A tryptophan on a glycine-rich helix marked the binding site on the target, the alpha subunit of sulfopyruvate decarboxylase. Binding changes were judged from computed structures, and neither the structures nor the outcomes were measured experimentally.

Target sequence: MSVNWPETIFEHFKAADVRQVAYVPDAGHKRLIELCEADTEIHAVSLTTEEEGVAMMGGAWVGGQRGVLLLQSSGVGNCINMLSLQHECRMPIVMLVTMRGEWGEFNPWQVAMGKSTQEALESAGVYVYRADDPADVPETVRAALNFGYNTSRMVAVLIGQRVIGTKNFNK

Starting minibinder, 71 residues: HRELLRRADRAARRLPPDDPVRQRAEFVMEIAREIFALDEASGGGAFRDEARFQRIVLERTLAIAEAILNQ

Modelled complex:
């Protein structure tokens, strides 16, 4: 049976009462974004830069709501300095990161950040969970939601490039 | 910004004093006050770029919090 991992993640967002979803548009999160935007209870916001999402997740938490940030591995570097705010203020953040630069990557700009994403997040104090099989993705996300919100920790789920598939710009 | 901090504080105070949301909002606002004071005190100094950047992100954090608390 095929795993509909974006739909199951969405169900976990609903079960966890996630009300705020911020994203920079990304093909790897496309289906999840569509589900969140169609939902009347989730405020889904397209961002121009990933660090805006850090502020939004903090604001949601302080306002009594839960949020999730959707981004690509290349955007993680833009967040690293800002995560010190989450740490200082004890505000959780849950990030779902679609990985590039790992498997058959053709874009050299993606390779450097892709190779260092986990280490950069860990050095900023982020707990990193990883899913490389579509069947593991939803449970990994559910665990990250529970851990992050219940312990006020910063958590990232790295969704491996093999789960998402490589992008081919030569058609 | 001091006015944004006052508005966010007012919004949080609409909750009971023992509400966990109010308590975490008050904790964050205490840290925010320290950050804004540091930024002001370092007004041409070594913290300008870093303190200013954190101030801008923190201001957005507080504005979003206020909007949600006023829903």
């Amino acid at each position: 049976m095929s795993v509909n991992w974006p739909e199951t993640i969405f169900e976990h967002f609903k079960a966890a009462d996630v009300r705020q979803v911020a994203y920079v548009p990304d093909a790897g999160h496309k289906r999840l974004i569509e589900l969140c935007e169609a939902d009347t209870e989730i405020h889904a916001v397209s961002l121009t830069t990933e660090e805006e999402g850090v502020a939004m997740m903090g604001g949601a938490w302080v306002g009594g709501q839960r949020g999730v940030l959707l981004l690509q591995s290349s955007g993680v570097g833009n967040c690293i300095n800002m995560l010190s705010l989450q740490h200082e203020c004890r505000m959780p953040i849950v990030m779902l990161v679609t990985m590039r630069g790992e498997w058959g990557e053709f874009n050299p700009w993606q390779v450097a950040m892709g190779k260092s994403t986990q280490e950069a997040l860990e050095s900023a104090g982020v707990y990193v969970y990883r899913a490389d099989d579509p069947a593991d993705v939803p449970e990994t996300v559910r665990a990250a939601l529970n851990f992050g919100y219940n312990t006020s920790r910063m958590v990232a789920v790295l969704i491996g490039q093999r789960v998402i598939g490589t992008k081919n710009f030569n058609k | 910004h001091r006015e944004l901090l006052r508005r966010a504080d007012r919004a949080a105070r609409r909750l009971p004093p023992d509400d966990p949301v109010r308590q975490r909002a008050e904790f964050v606002m205490e840290i925010a006050r320290e950050i804004f004071a540091l930024d002001e005190a370092s007004g041409g100094g070594a913290f300008r770029d870093e303190a200013r950047f954190q101030r801008i992100v923190l201001e957005r954090t507080l504005a979003i919090a206020e909007a949600i608390l006023n829903q």

The binder's third helix lay along the target's Glu52 to Gly63 helix and reached its Met82 and Leu85. The binder's second helix met target Trp61, Val62 and Cys89 to Met91. All substitutions below were made in the binder.

The first design, F27L, replaced a second-helix phenylalanine that rested on target Cys89 and Arg90. Its predicted binding was weaker than that of the starting design, which remained the lead. Leu27 made no stable target contact, probably because it lacked the reach and flat face of the ring.

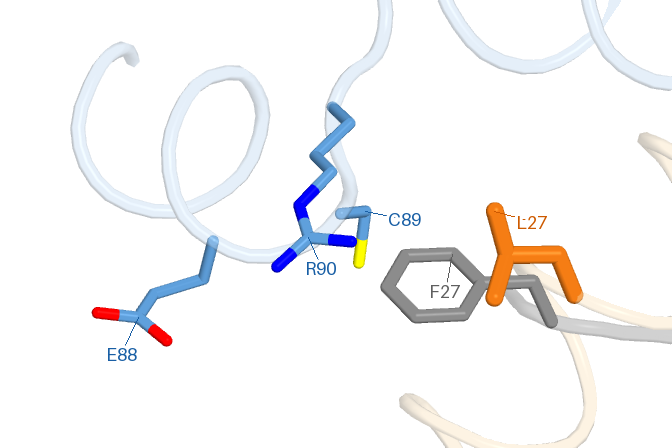
F27L beside target Glu88, Cys89 and Arg90, with the old side chain gray, the new one orange and target residues blue. The close-ups each come from a single predicted structure, whose polar contacts are dashed; only those that persist from model to model count as bonds in the text.

V57G removed a third-helix side chain that lay against target Ala55, Met82 and Leu85. The modelled interaction was greatly reinforced, and this design became the current lead. Gly57 only grazed those residues, but binder Arg60 gained target Ala55 and Met56, and binder Thr61 shifted from target Gly58 to Gly59. Although glycine usually destabilizes a helix, removing the valine may have let the two helices sit closer.

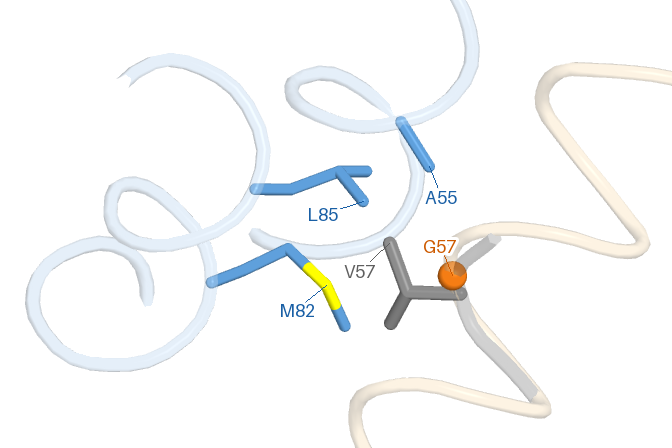
V57G with target Ala55, Met82 and Leu85.

G57W+A65H enlarged that glycine and a third-helix alanine seated on target Gly59 and Val62. Predicted binding was sharply diminished, and the pair was discarded. Trp57 met target Ala55, Gly58, Cys89 and Met91, and His65 met Gly63, but the binder shifted and its Phe27 lost both partners. Either bulky residue could have displaced it.

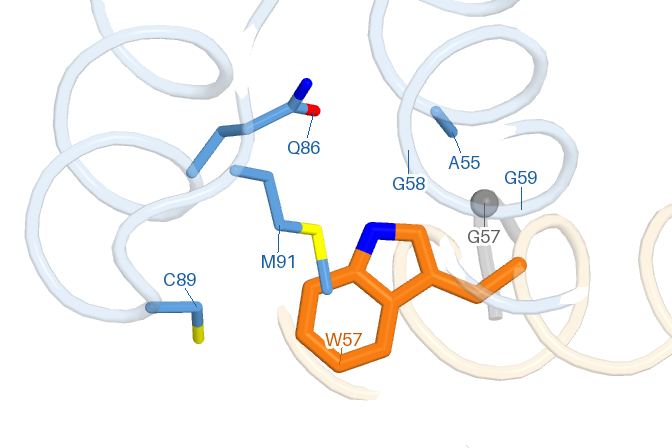
G57W near target Ala55, Gly58, Cys89 and Met91, with the old binder laid onto the new pose.

T61I+I64V altered two third-helix residues. Thr61 hydrogen-bonded to the backbone of target Ala55 and touched Gly59, while Ile64 covered target Met56 and Gly59. In the model, the pair appeared to leave binding unaffected, and it was not kept. Ile61 lay against target Ala55, Gly59, Leu85 and Met91, and Val64 retained both partners. Added nonpolar contact may have offset the lost hydrogen bond.

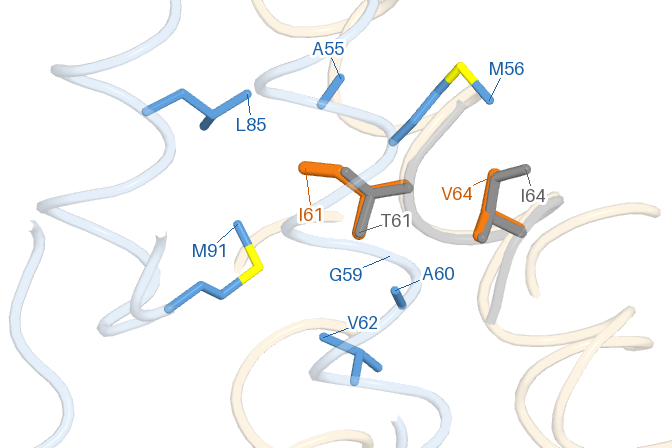
T61I+I64V among target Ala55, Met56, Gly59, Leu85 and Met91.

L69I changed the leucine at the end of the third helix, which touched target Gly63. It was predicted to be a neutral change, so the lead stood. Ile69 still reached Gly63, suggesting that either isomer could cover this spot, although second-helix contacts rearranged around target Val62 and Gly64.

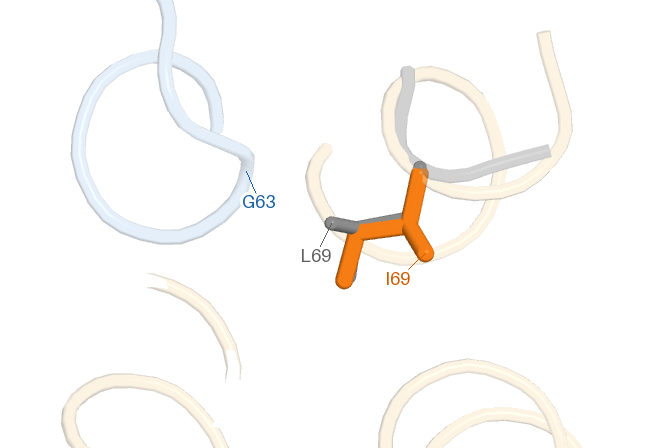
L69I next to target Gly63.

I68E put an acid in place of the neighboring isoleucine, which nestled among target Gln20, Ala60, Gly63 and Gln65. Computed binding was judged far worse than the current lead's, and the design was dropped. No reliable pose emerged. A carboxylate would probably have paid a high cost for shedding water in a niche with no positive partner.

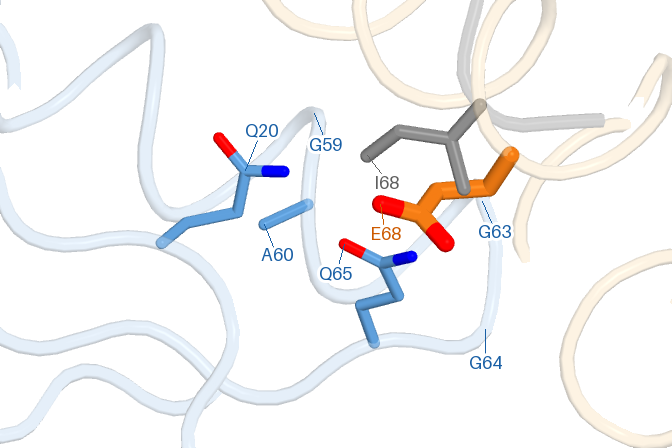
I68E near target Gln20, Ala60, Gly63 and Gln65, with the variant laid onto the earlier design's pose.

R60L replaced the third-helix arginine that formed a salt bridge with target Glu52 and lay along Ala55 and Met56. Predicted binding was on par with that of the current lead, which was retained. Leu60 touched all three residues, implying that nonpolar packing could stand in for the charge pair.

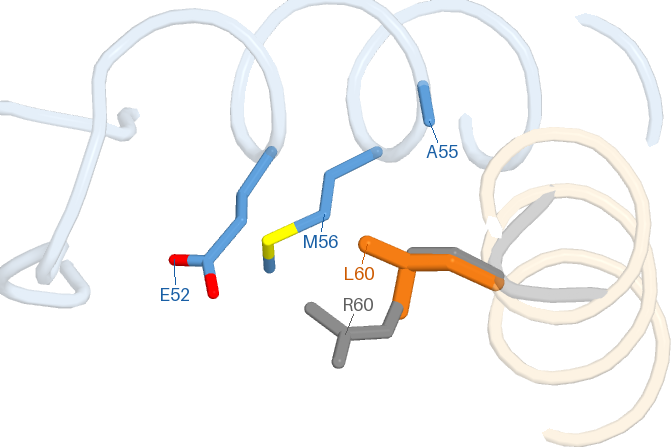
R60L with target Glu52, Ala55 and Met56.

L58I+T61Q changed a third-helix leucine resting on target Leu85, along with the threonine bonded to the backbone of target Ala55. The modelled interaction was severely undermined, and neither substitution was kept. The binder could not be placed with confidence. Branching near the backbone at position 58 or a longer polar group at 61 may have disturbed the fit, but the two were not tested separately.

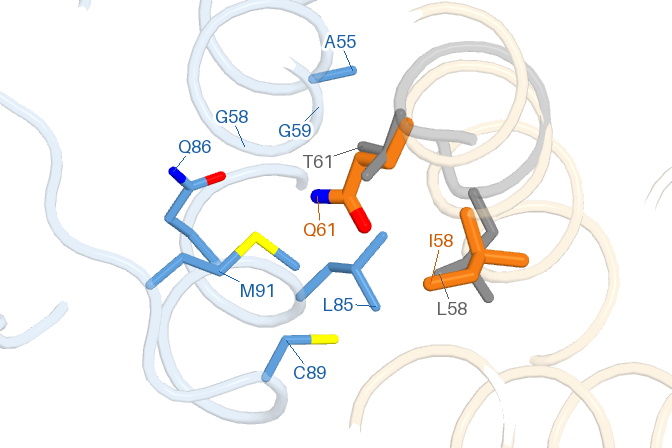
L58I+T61Q near target Ala55, Gly59, Leu85 and Met91.

F27K returned to the ring covering target Cys89 and Arg90. Predicted binding was diminished, so the phenylalanine stayed. Like leucine, lysine held no lasting contact. Repulsion by target Arg90 was possible, but loss of the aromatic surface would account for both results.

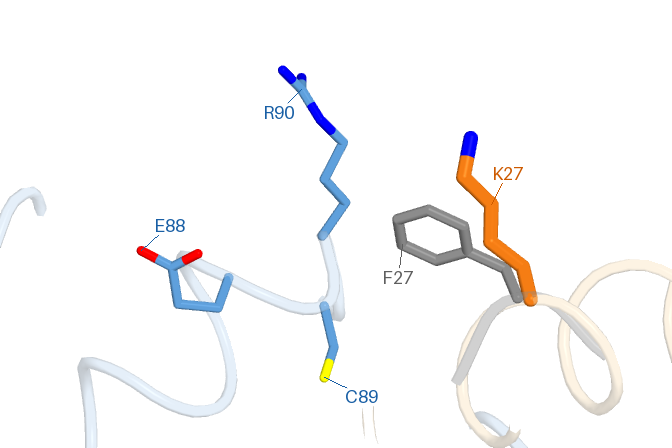
F27K beside target Glu88, Cys89 and Arg90.

A65W enlarged the alanine facing target Gly59 and Val62. It appeared to impair modelled binding heavily and was rejected. Trp65 kept both partners and added target Gly63, but binder Val21, Arg60 and Ile68 each lost a contact. The indole probably wedged the surfaces apart, consistent with the earlier design containing His65.

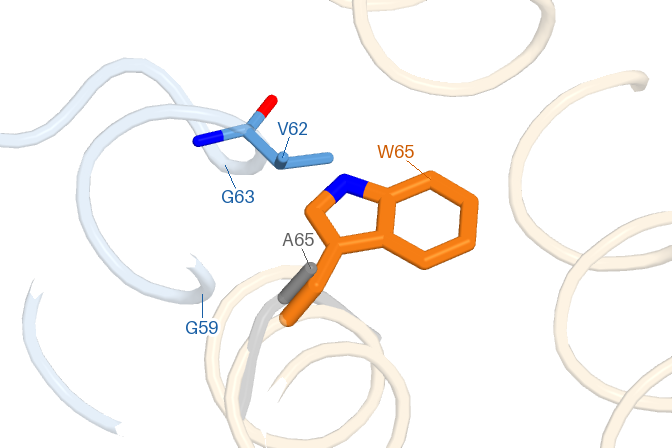
A65W against target Gly59, Val62 and Gly63.

A25T altered a second-helix alanine that just brushed target Val62. The substitution was neutral for predicted binding and was not carried forward. Thr25 remained equally marginal, so the position seemed to have room for a slightly larger residue without profiting from it.

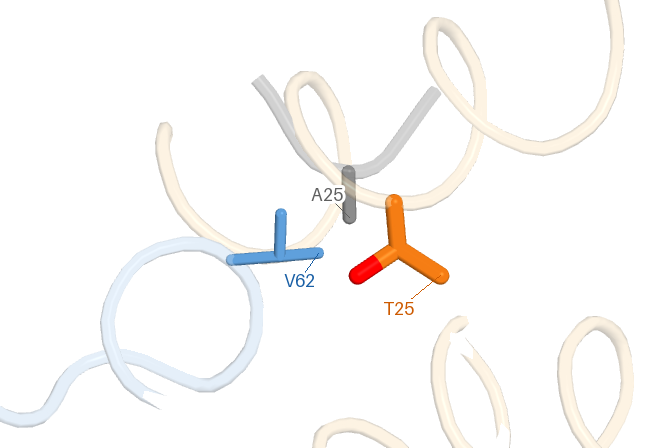
A25T near target Val62.

I31V+L69V shortened the second-helix isoleucine on target Cys89 and the third-helix leucine on target Gly63. Computed binding was judged worse, leaving the lead unchanged. Val31 still met Cys89, whereas Val69 scarcely reached Gly63. Binder Val21 and Val28 also lost contacts, but the neutral L69I had shown the same losses. Reduced nonpolar coverage at either substituted position was therefore the likelier cause.

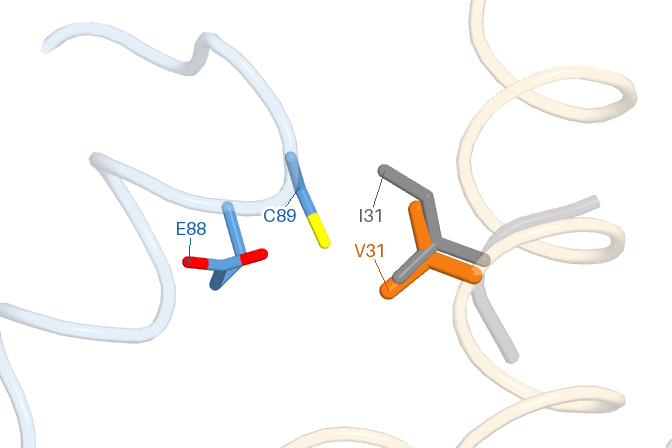
I31V beside target Glu88 and Cys89.

H1S+Q54R changed the N-terminal histidine and a third-helix glutamine. Neither held a stable contact in the current lead, although Gln54 had hydrogen-bonded to target Ser84 in the starting design. Predicted binding was stronger, and this design became the current lead. Arg54 formed a salt bridge with target Glu88, while Ser1 stayed clear of the target. The new charge pair was the plausible source of the gain, though no design isolated it.

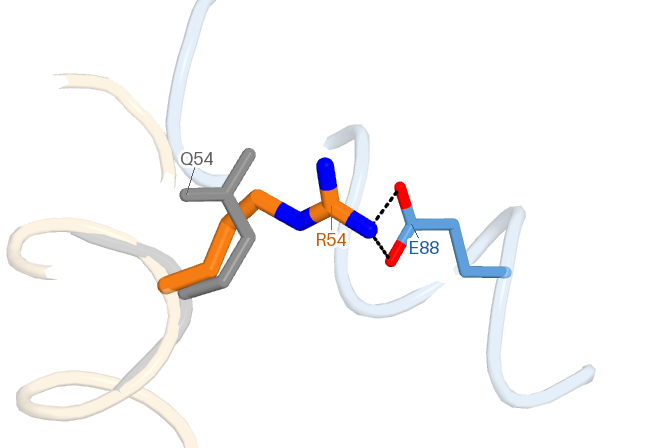
Q54R with target Glu88.

I64T introduced a hydroxyl where isoleucine covered target Met56 and Gly59. The modelled interaction was undisturbed, and the lead stood. Thr64 kept both contacts, as valine had, suggesting that a small branched residue sufficed.

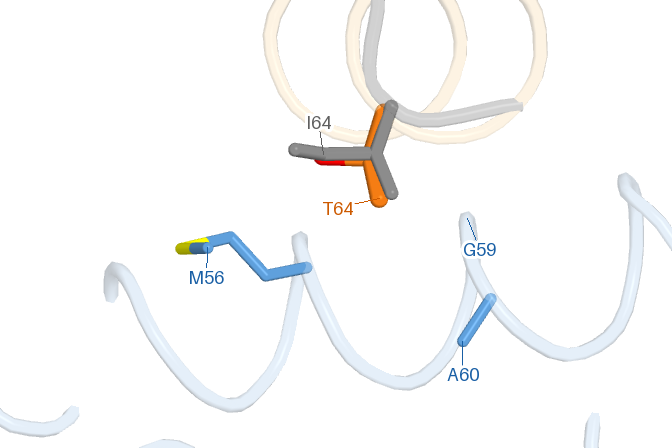
I64T near target Met56, Gly59 and Ala60.

D39T removed a charge from a second-helix position with no stable target contact. Predicted binding was unaffected, and the substitution was not adopted. Thr39 also lay outside the interface, which probably explained the result.

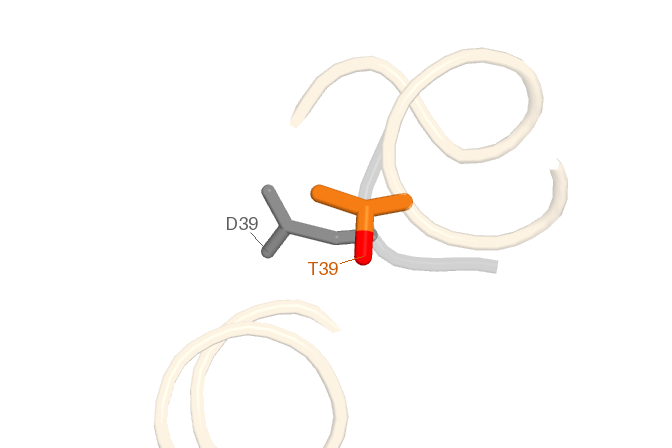
D39T, with no target residue close enough to be drawn.

T61I+A63S again replaced the threonine on target Ala55 and Gly59, together with a third-helix alanine that had no target partner. The pair appeared to leave computed binding unchanged and was set aside. Ile61 touched target Ala55, Gly59 and Met91, and Ser63 made no steady contact. As before, packing seemed able to replace the hydrogen bond.

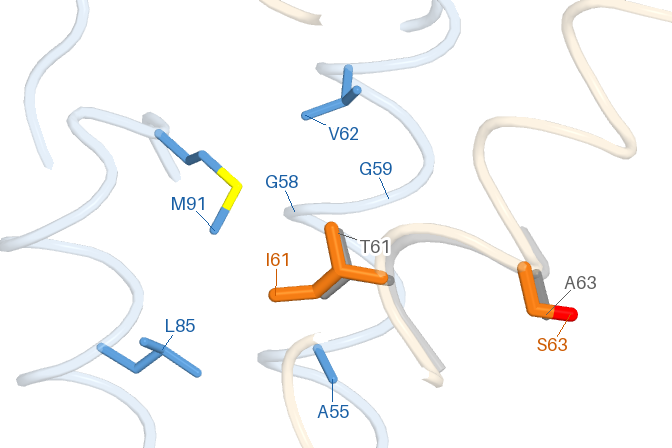
T61I+A63S near target Ala55, Gly59 and Met91.

R24L+L69V replaced the second-helix arginine that lay on target Trp61 and hydrogen-bonded to its backbone, and shortened the leucine on target Gly63. This was a major setback for predicted binding, and the lead was retained. The model found no dependable pose. Leucine could not supply the side-chain hydrogen bond, and an earlier design with L69V had kept a pose. This pointed to the loss of Arg24, although the substitutions may have acted together.

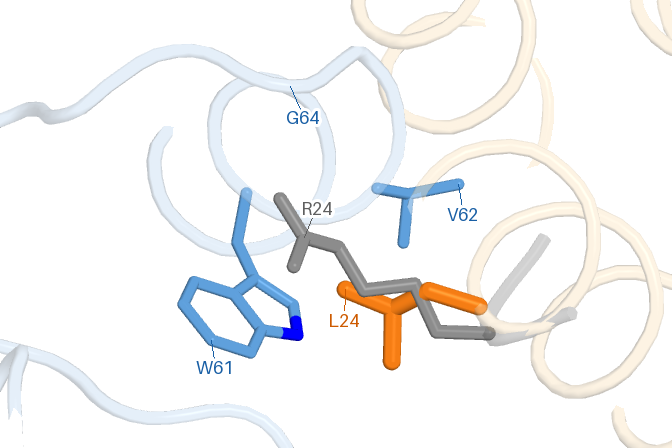
R24L near target Trp61, Val62 and Gly64, with the variant laid onto the earlier design's pose.

The best design overall was H1S+Q54R+V57G. It had a confidently modelled interface and was predicted to bind far better than the starting design.

Final sequence: SRELLRRADRAARRLPPDDPVRQRAEFVMEIAREIFALDEASGGGAFRDEARFRRIGLERTLAIAEAILNQ

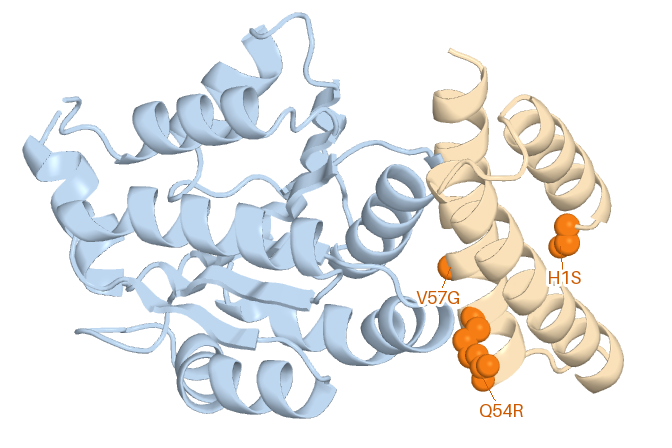
The final complex, with the target pale blue, the binder pale orange and the side chains that differ from the start shown as orange spheres.

The predictions favored a binder helix lying close against the target's glycine-rich helix, with glycine at binder position 57 and alanine at 65. Around these, they favored nonpolar cover: Ile68 in the niche by target Ala60, leucine or isoleucine at 69 on target Gly63, and aromatic Phe27 over target Cys89 and Arg90. With less certainty, because the evidence came from paired substitutions, they supported binder Arg24 at target Trp61, Arg54 opposite Glu88, Leu58 on Leu85 and Ile31 on Cys89.

Binder positions 60, 61 and 64 were more permissive, accepting arginine or leucine, threonine or isoleucine, and isoleucine, valine or threonine, respectively. The changes to avoid, according to the predictions, were added bulk where the helices met, an acid at position 68, loss of the ring at 27, and shortening both 31 and 69.